# Reading a nanobody interface on a DUF3168 protein

The binder covered a surface where a helix of the target, a DUF3168 domain-containing protein, lay near the end of a second helix, a strand and the C-terminal tail. This patch mixed small and hydrophobic side chains with several charged ones. All structures and binding effects described here came from computation, not measurement.

Target sequence: MTNNSGPIAAARADLADILTRITSIPVLTSIPERLAPPCVVITEGTPLCNADENAHGAVTVRLSITVAVAPTTNALSVARLDSAVDSIVVGMVKEGMFAAVDAYQTIKGADGQAYLAAPITTTIHYTIEKD

Starting nanobody: QVKLEESGGGLVQAGGSLRLSCAASERPFGMFQMAWFRQAPGAEREFVAVISWASGYTYYADSVKGRFTISRDNAKVTVYLQMNNLKREDTAVYFCAVPKNYRFNLGPEDVAYWGQGTQVTVSS

Predicted structure:
Amino acid sequence: MTNNSGPIAAARADLADILTRITSIPVLTSIPERLAPPCVVITEGTPLCNADENAHGAVTVRLSITVAVAPTTNALSVARLDSAVDSIVVGMVKEGMFAAVDAYQTIKGADGQAYLAAPITTTIHYTIEKD
Amino acid sequence: QVKLEESGGGLVQAGGSLRLSCAASERPFGMFQMAWFRQAPGAEREFVAVISWASGYTYYADSVKGRFTISRDNAKVTVYLQMNNLKREDTAVYFCAVPKNYRFNLGPEDVAYWGQGTQVTVSS
């Protein structure tokens, strides 16, 4: 079966494939109705997509990855998040991918608990063929 | 170590078609794309086409765009190259390849695993 996705759809699918191979934490390609850590959630980056001013036919897709593992009330919440993020970042770098980790923040799970979350930005570059 | 086996090469008249296949013994850890390269006598290996394993997103060398189609069958761990409207300049040994990293701008130095190659000869 052939999937001739455009660059935005391709980037989501390919990033999910990569993340699923480098972490055992469940990878979601969109924010679920019921967010239940541990999870890795792929959402859009900002800007989501742009043509590269320096290279004709080059397109950059930016995606955000949110990693959440343990509630903020867990004494090991920071250490567990550090471990998960280290594994994901190392795996992404080994695949030649850009990874930028922002300061941890708090998100709310479906259970009503606050979770410590790591926002990670990545980019995927595509070349659009002329003619 | 993954083993890549190409098949489908042969002799064909100009304007004809061939379909190459490359079966991998298993999907190695870190395989997110598969590609085809080719090498004409006395030349360096050159990129032909690449496909993303999950998304199916493709990219082609300018010399083959519109004539060649790369596709894959995830279940069989197999990549294909449909070559139409073949020209004498397409004569080469064709190699299946697994890139080291996820990228679309590929040279031979970006390849982790090579197949043994299959000869394609286009007669006038």

Residues are numbered sequentially along each chain, not by an antibody scheme. Each design was made from the incumbent, the best design up to that point, and compared with it.

## 1. R27T

The predicted verdict on R27T was a large loss. In CDR1, the binder's Arg27 had formed a salt bridge with the target's Asp17 and lain against its like-charged Arg21. With threonine, the complex could not be modelled reliably. A short, neutral side chain cannot replace that bridge, which may explain the loss.

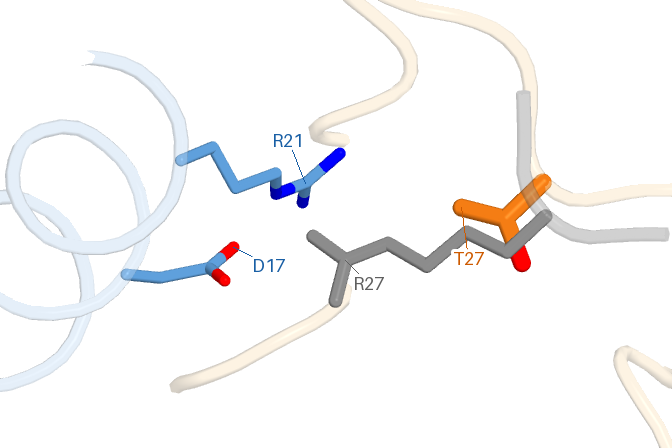
R27T near the target's Asp17 and Arg21, with the old side chain gray, the new one orange and target residues blue. In every panel, a dashed line is a polar contact in that particular model; a bond that most other predictions lack is treated as absent in the text.

## 2. Y57V

Y57V was classed as sharply reducing predicted affinity. The binder's Tyr57, in CDR2, had rested against the target's Gly6, Pro7, Ala10 and Tyr126. No dependable binding arrangement emerged with valine, which was probably too short to span helix and strand.

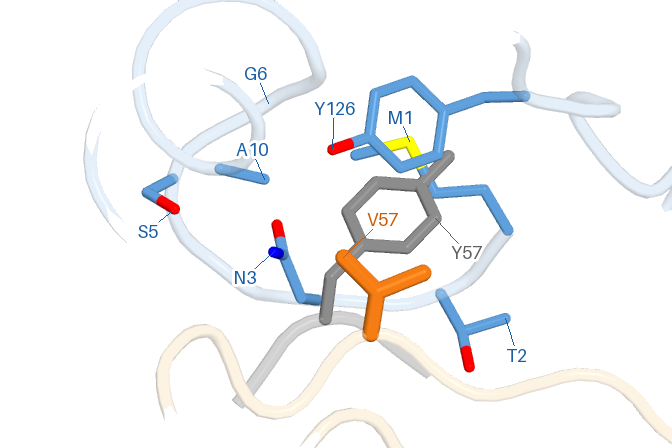
Y57V near the target's Gly6, Ala10 and Tyr126.

## 3. Y57E and Y59L

Swapping in Y57E and Y59L was expected to leave a much weaker binder. The binder's Tyr59 had covered the target's Thr127 and Glu129, extending the surface buried by Tyr57. The variant's placement was uncertain. Losing both rings and adding an acid beside an acidic surface could each have hurt.

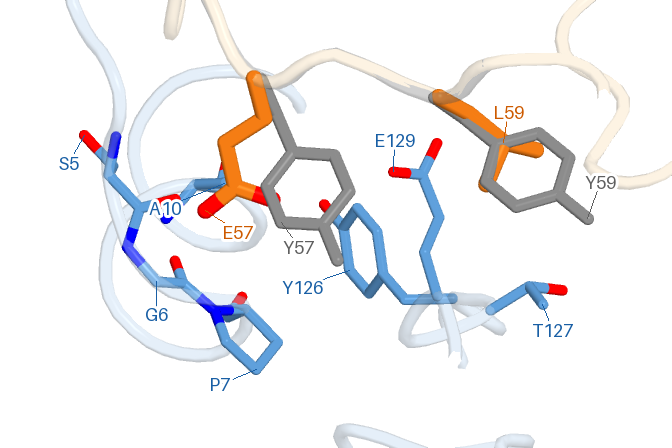
Y57E and Y59L, laid onto the earlier pose, near the target's Ala10, Tyr126, Thr127 and Glu129.

## 4. F32G and N105D

The variant with F32G and N105D was predicted to bind better and became the incumbent. In CDR1, Phe32 had pressed against the target's Asp17, Ile18, Arg21 and Glu95, whereas glycine only grazed Asp17. In CDR3, Asn105 had made no lasting contact, and aspartate brushed the target's Thr127. The binder's Tyr102 also lost its hydrogen bond to the target's Tyr126.

Removing a ring from among charged residues may have eased crowding, but this design could not apportion credit between the edits.

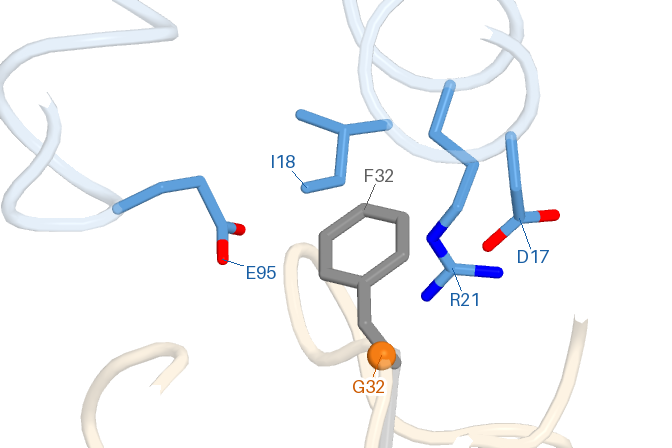
F32G near the target's Asp17, Ile18, Arg21 and Glu95.

## 5. S55N

For S55N, the computed verdict was a heavy loss. The binder's Ser55, in CDR2, had sat against the target's Ala10 and hydrogen-bonded to Asp14 through both backbone and side chain. Asparagine gave no trustworthy model. Although it can also donate hydrogen bonds, it was probably too large for this close fit.

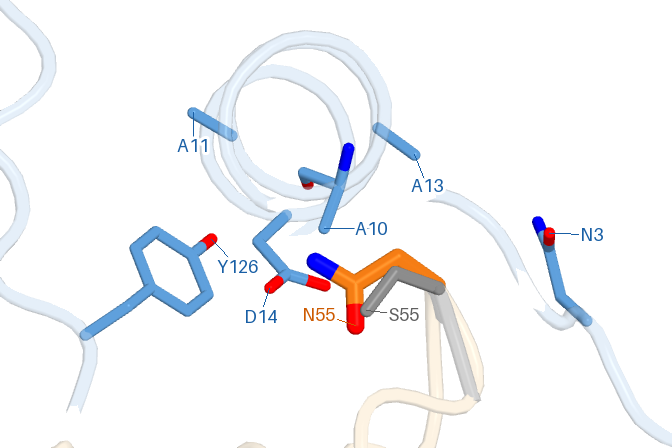
S55N, laid onto the earlier pose, near the target's Ala10 and Asp14.

## 6. G56P

G56P fell among the edits predicted to weaken binding greatly. The binder's Gly56 had only skimmed the target's Asn3, and the proline variant could not be placed with confidence. So slight a contact explains little. More likely, proline restricted the backbone and distorted CDR2 between Ser55 and Tyr57.

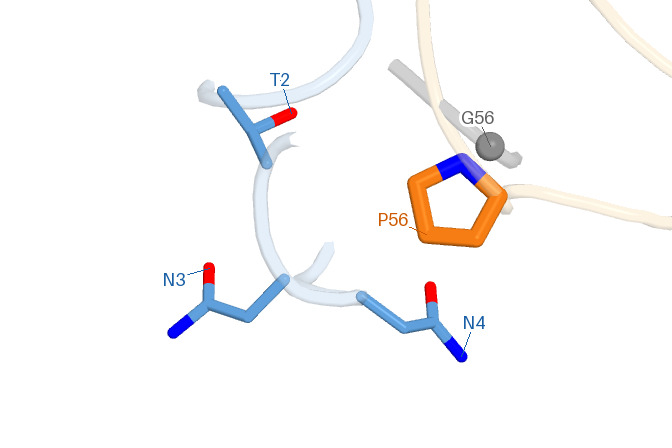
G56P near the target's Thr2, Asn3 and Asn4.

## 7. S52G and Y57R

Introducing S52G and Y57R was expected to make a far weaker binder. The binder's Ser52 had hydrogen-bonded to the target's Asp14, while Tyr57 in this incumbent added a hydrogen bond to the backbone of the target's Thr127. The new complex was unreliable. Glycine removed a hydroxyl and arginine replaced a flat ring, and either could have been responsible.

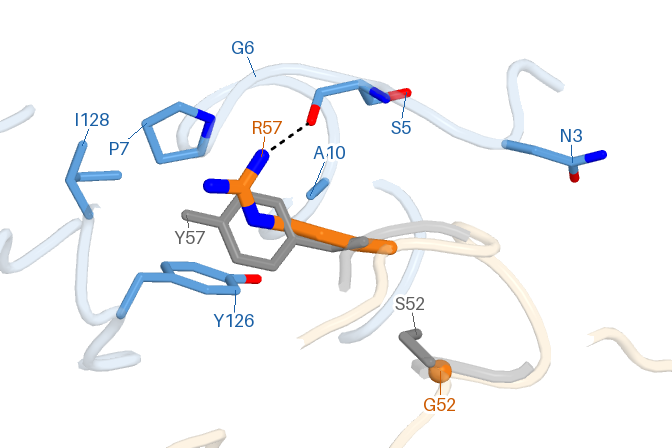
S52G and Y57R near the target's Pro7, Ala10 and Tyr126.

## 8. S55K and Y57F

The S55K and Y57F variant was judged far worse in predicted binding. No convincing arrangement replaced the hydrogen bonds from the binder's Ser55 to the target's Asp14 and from Tyr57 to its Thr127. Lysine offered a complementary charge but, like asparagine, was probably too big. Phenylalanine kept the ring without the hydroxyl, and its separate effect remained unknown.

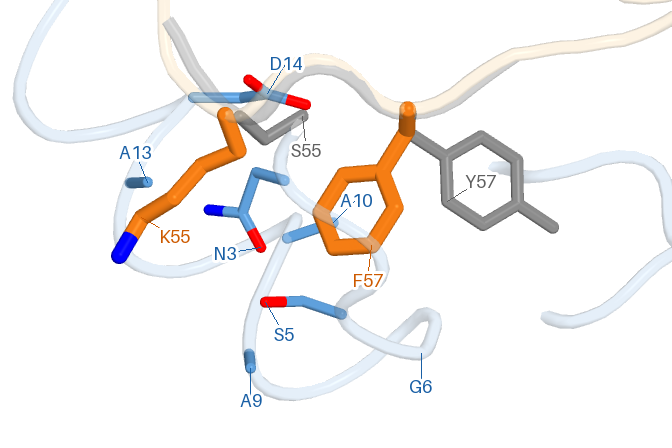
S55K and Y57F, laid onto the earlier pose, near the target's Gly6, Ala10 and Asp14.

## 9. A54K and N101Y

A54K with N101Y came out as a predicted loss. In CDR2, Ala54 had touched the target's Asp17, and lysine reached Ala13 as well, without forming a salt bridge. In CDR3, tyrosine lay against the target's Glu95 and Gly96 but gave up Asn101's hydrogen bond to the backbone of its Lys94. The binder's Arg27 also slipped off the target's Arg21. Added bulk at either position may have disturbed the fit.

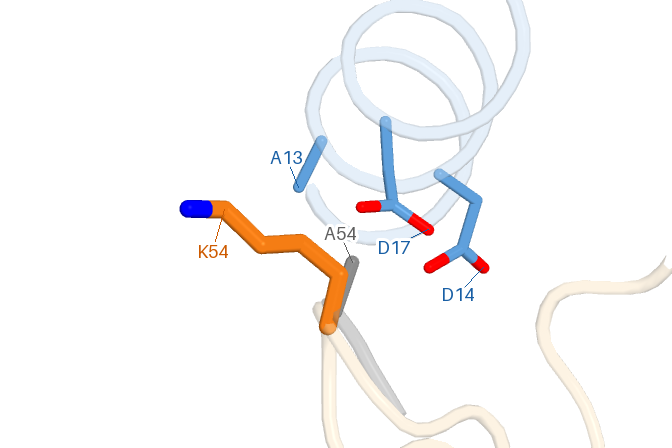
A54K near the target's Ala13, Asp14 and Asp17.

## 10. A54G

A54G was classed as enhancing predicted affinity and became the incumbent. Where alanine had leaned on the target's Asp17, glycine only lightly met Ala13, Asp14 and Asp17. The backbones of the binder's Met31 and Gly32 gained hydrogen bonds to the target's Glu95. Tyr57 traded the target's Gly6 and Pro7 for Asn4, and framework Lys65 stopped resting on its Glu129. Losing a methyl group apparently let the loops settle differently against the helices.

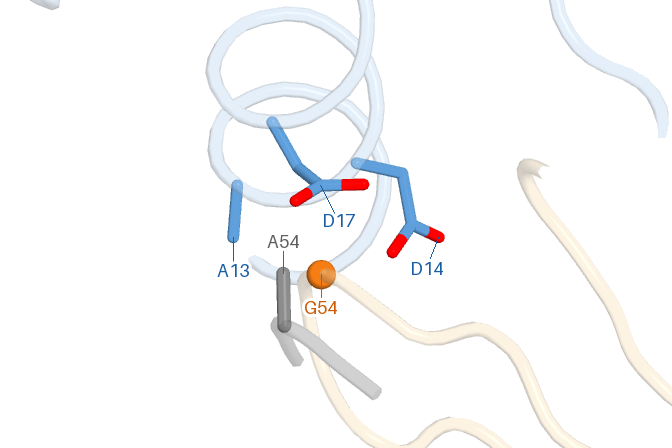
A54G near the target's Ala13, Asp14 and Asp17.

## 11. F29R and Y57R

With F29R and Y57R swapped in, binding was expected to be much weaker. The binder's Phe29, in CDR1, had nestled against the target's Ile22, Gly91 and Lys94, and Tyr57 had still linked helix and strand. The variant had no well-defined position. Both edits replaced rings with flexible, charged chains, plausibly poor substitutes, though neither was tested alone.

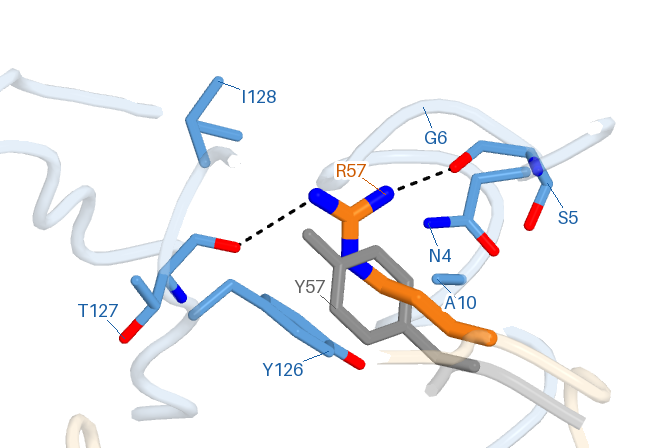
Y57R near the target's Asn4, Ala10, Tyr126 and Thr127.

## 12. Q33L and N101V

The Q33L and N101V variant was judged better in computed binding and became the incumbent. Position 33, in CDR1, made no persistent target contact before or after, and valine at 101 grazed the target's Glu95 and Gly96 as asparagine had. In the framework, Lys65 returned to the target's Glu129 and Thr69 met its Met1, while the binder's Met31 lost its bond to Glu95. These contacts did not clearly explain the gain.

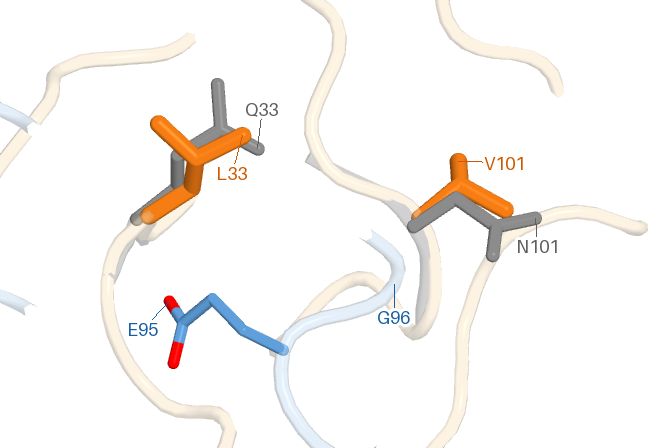
Q33L and N101V, with the target's Glu95 and Gly96.

## 13. R27Y and Y57W

The prediction for R27Y with Y57W was a large loss, with no credible model of the complex. The binder's Arg27 no longer held a steady contact in this incumbent, whereas Tyr57 still met the target's Ala10, Tyr126 and Thr127. Suspicion therefore fell on tryptophan, which is bulkier and lacks the hydroxyl, although R27Y could have altered CDR1.

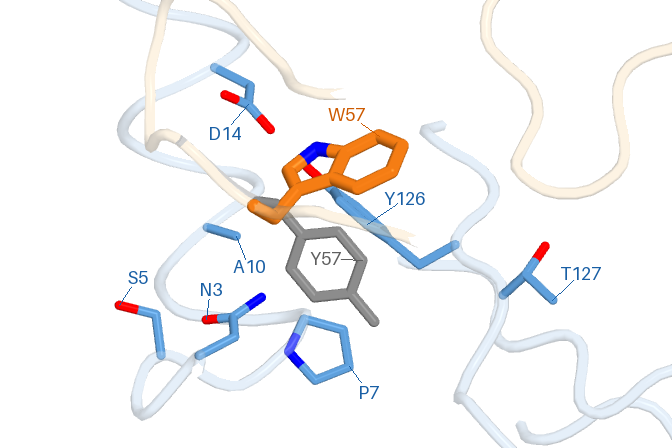
Y57W, laid onto the earlier pose, near the target's Ala10, Tyr126 and Thr127.

## 14. F104Y and D105Y

F104Y with D105Y was classed as lowering predicted affinity. In CDR3, tyrosine at 104 kept phenylalanine's contact with the target's Tyr126 and added a hydrogen bond to Asp14. Tyrosine at 105 brushed the target's Thr127, as aspartate had. The binder's Tyr60 and Tyr102 gained contact with the target's Thr2 and Asp14, respectively, while Thr69 left Met1. The contacts did not account for the loss.

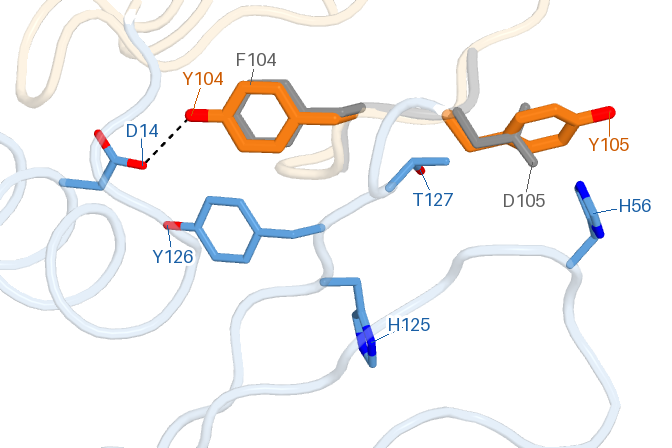
F104Y and D105Y near the target's Asp14, Tyr126 and Thr127.

## 15. W53L

Swapping in W53L was expected to leave about as good a binder, so the incumbent stayed. Both side chains at this CDR2 position only skimmed the target's Asp17. The binder's Met31 regained its bond to the target's Glu95, Tyr102 touched and hydrogen-bonded to its Asp14, and Thr69 left its Met1. The large ring seemed to contribute little.

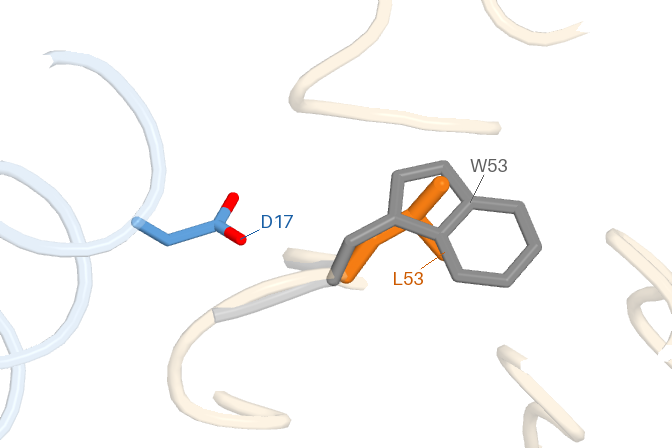
W53L near the target's Asp17.

## 16. G32F and W53L

The G32F and W53L variant was judged far worse in predicted binding. Phenylalanine recovered its contacts with the target's Asp17, Ile18, Arg21 and Glu95, but Gly32's backbone hydrogen bond to Glu95 disappeared. Leu53 still only grazed Asp17, and the binder's Tyr102 gained the target's Asp14 but lost Met97.

Because W53L alone had been neutral, the loss pointed to G32F. The ring probably kept the CDR1 backbone away from Glu95, which also suggested that F32G had helped in design 4.

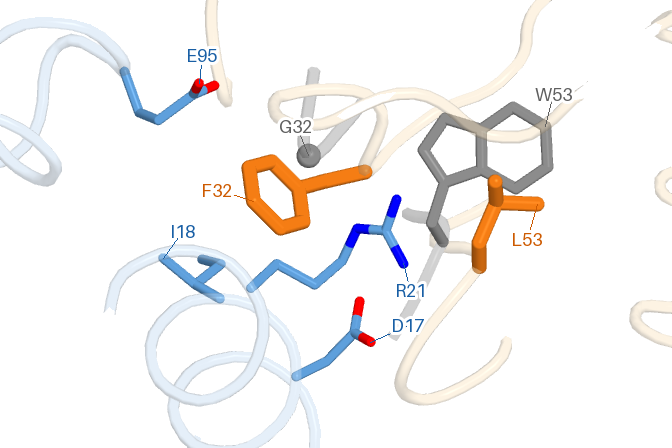
G32F and W53L near the target's Asp17, Ile18, Arg21 and Glu95.

## What this target wanted from a binder

Design 12 was the best overall, carrying F32G, Q33L, A54G, N101V and N105D. It was predicted to bind far better than the start, with a confidently modelled interface.

Final nanobody: QVKLEESGGGLVQAGGSLRLSCAASERPFGMGLMAWFRQAPGAEREFVAVISWGSGYTYYADSVKGRFTISRDNAKVTVYLQMNNLKREDTAVYFCAVPKVYRFDLGPEDVAYWGQGTQVTVSS

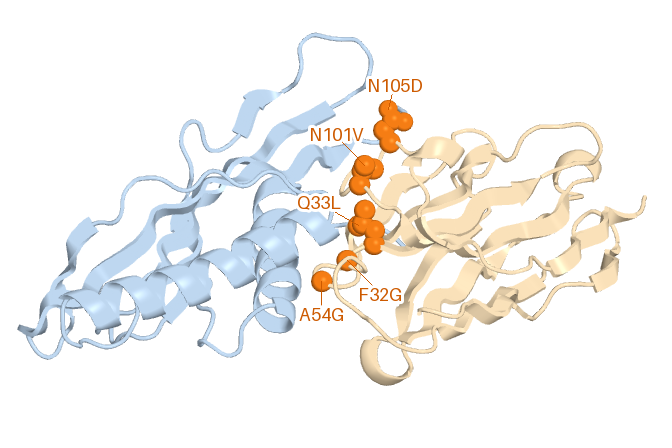
The final complex, with the target pale blue, the binder pale orange and side chains that differ from the start as orange spheres.

The predictions favored small residues facing the target's helices. The binder's Ser52 and Ser55 hydrogen-bonded to Asp14, glycine suited position 54, and the backbones of Gly30 and Gly32 bonded to Glu95.

Around these, the favored design kept aromatic side chains. Tyr57 spanned the target's Ala10 and Tyr126 and bonded to the Thr127 backbone, and every design replacing it fared far worse, though only valine was tried alone. Tyr59 covered the target's Thr127 and Glu129, Phe104 met Tyr126, Phe29 met Arg21, and Tyr102 lay against Ile18, Met97 and Ile124. Framework Tyr60 and Lys65 held the target's tail.

The predictions argued against bulk at binder positions 32 and 55, proline at 56 and, at least in the starting design, threonine at 27. No design that added lysine or arginine improved, despite the acidic surface, although each carried a second edit. A close backbone fit appeared to matter more than extra side-chain contact.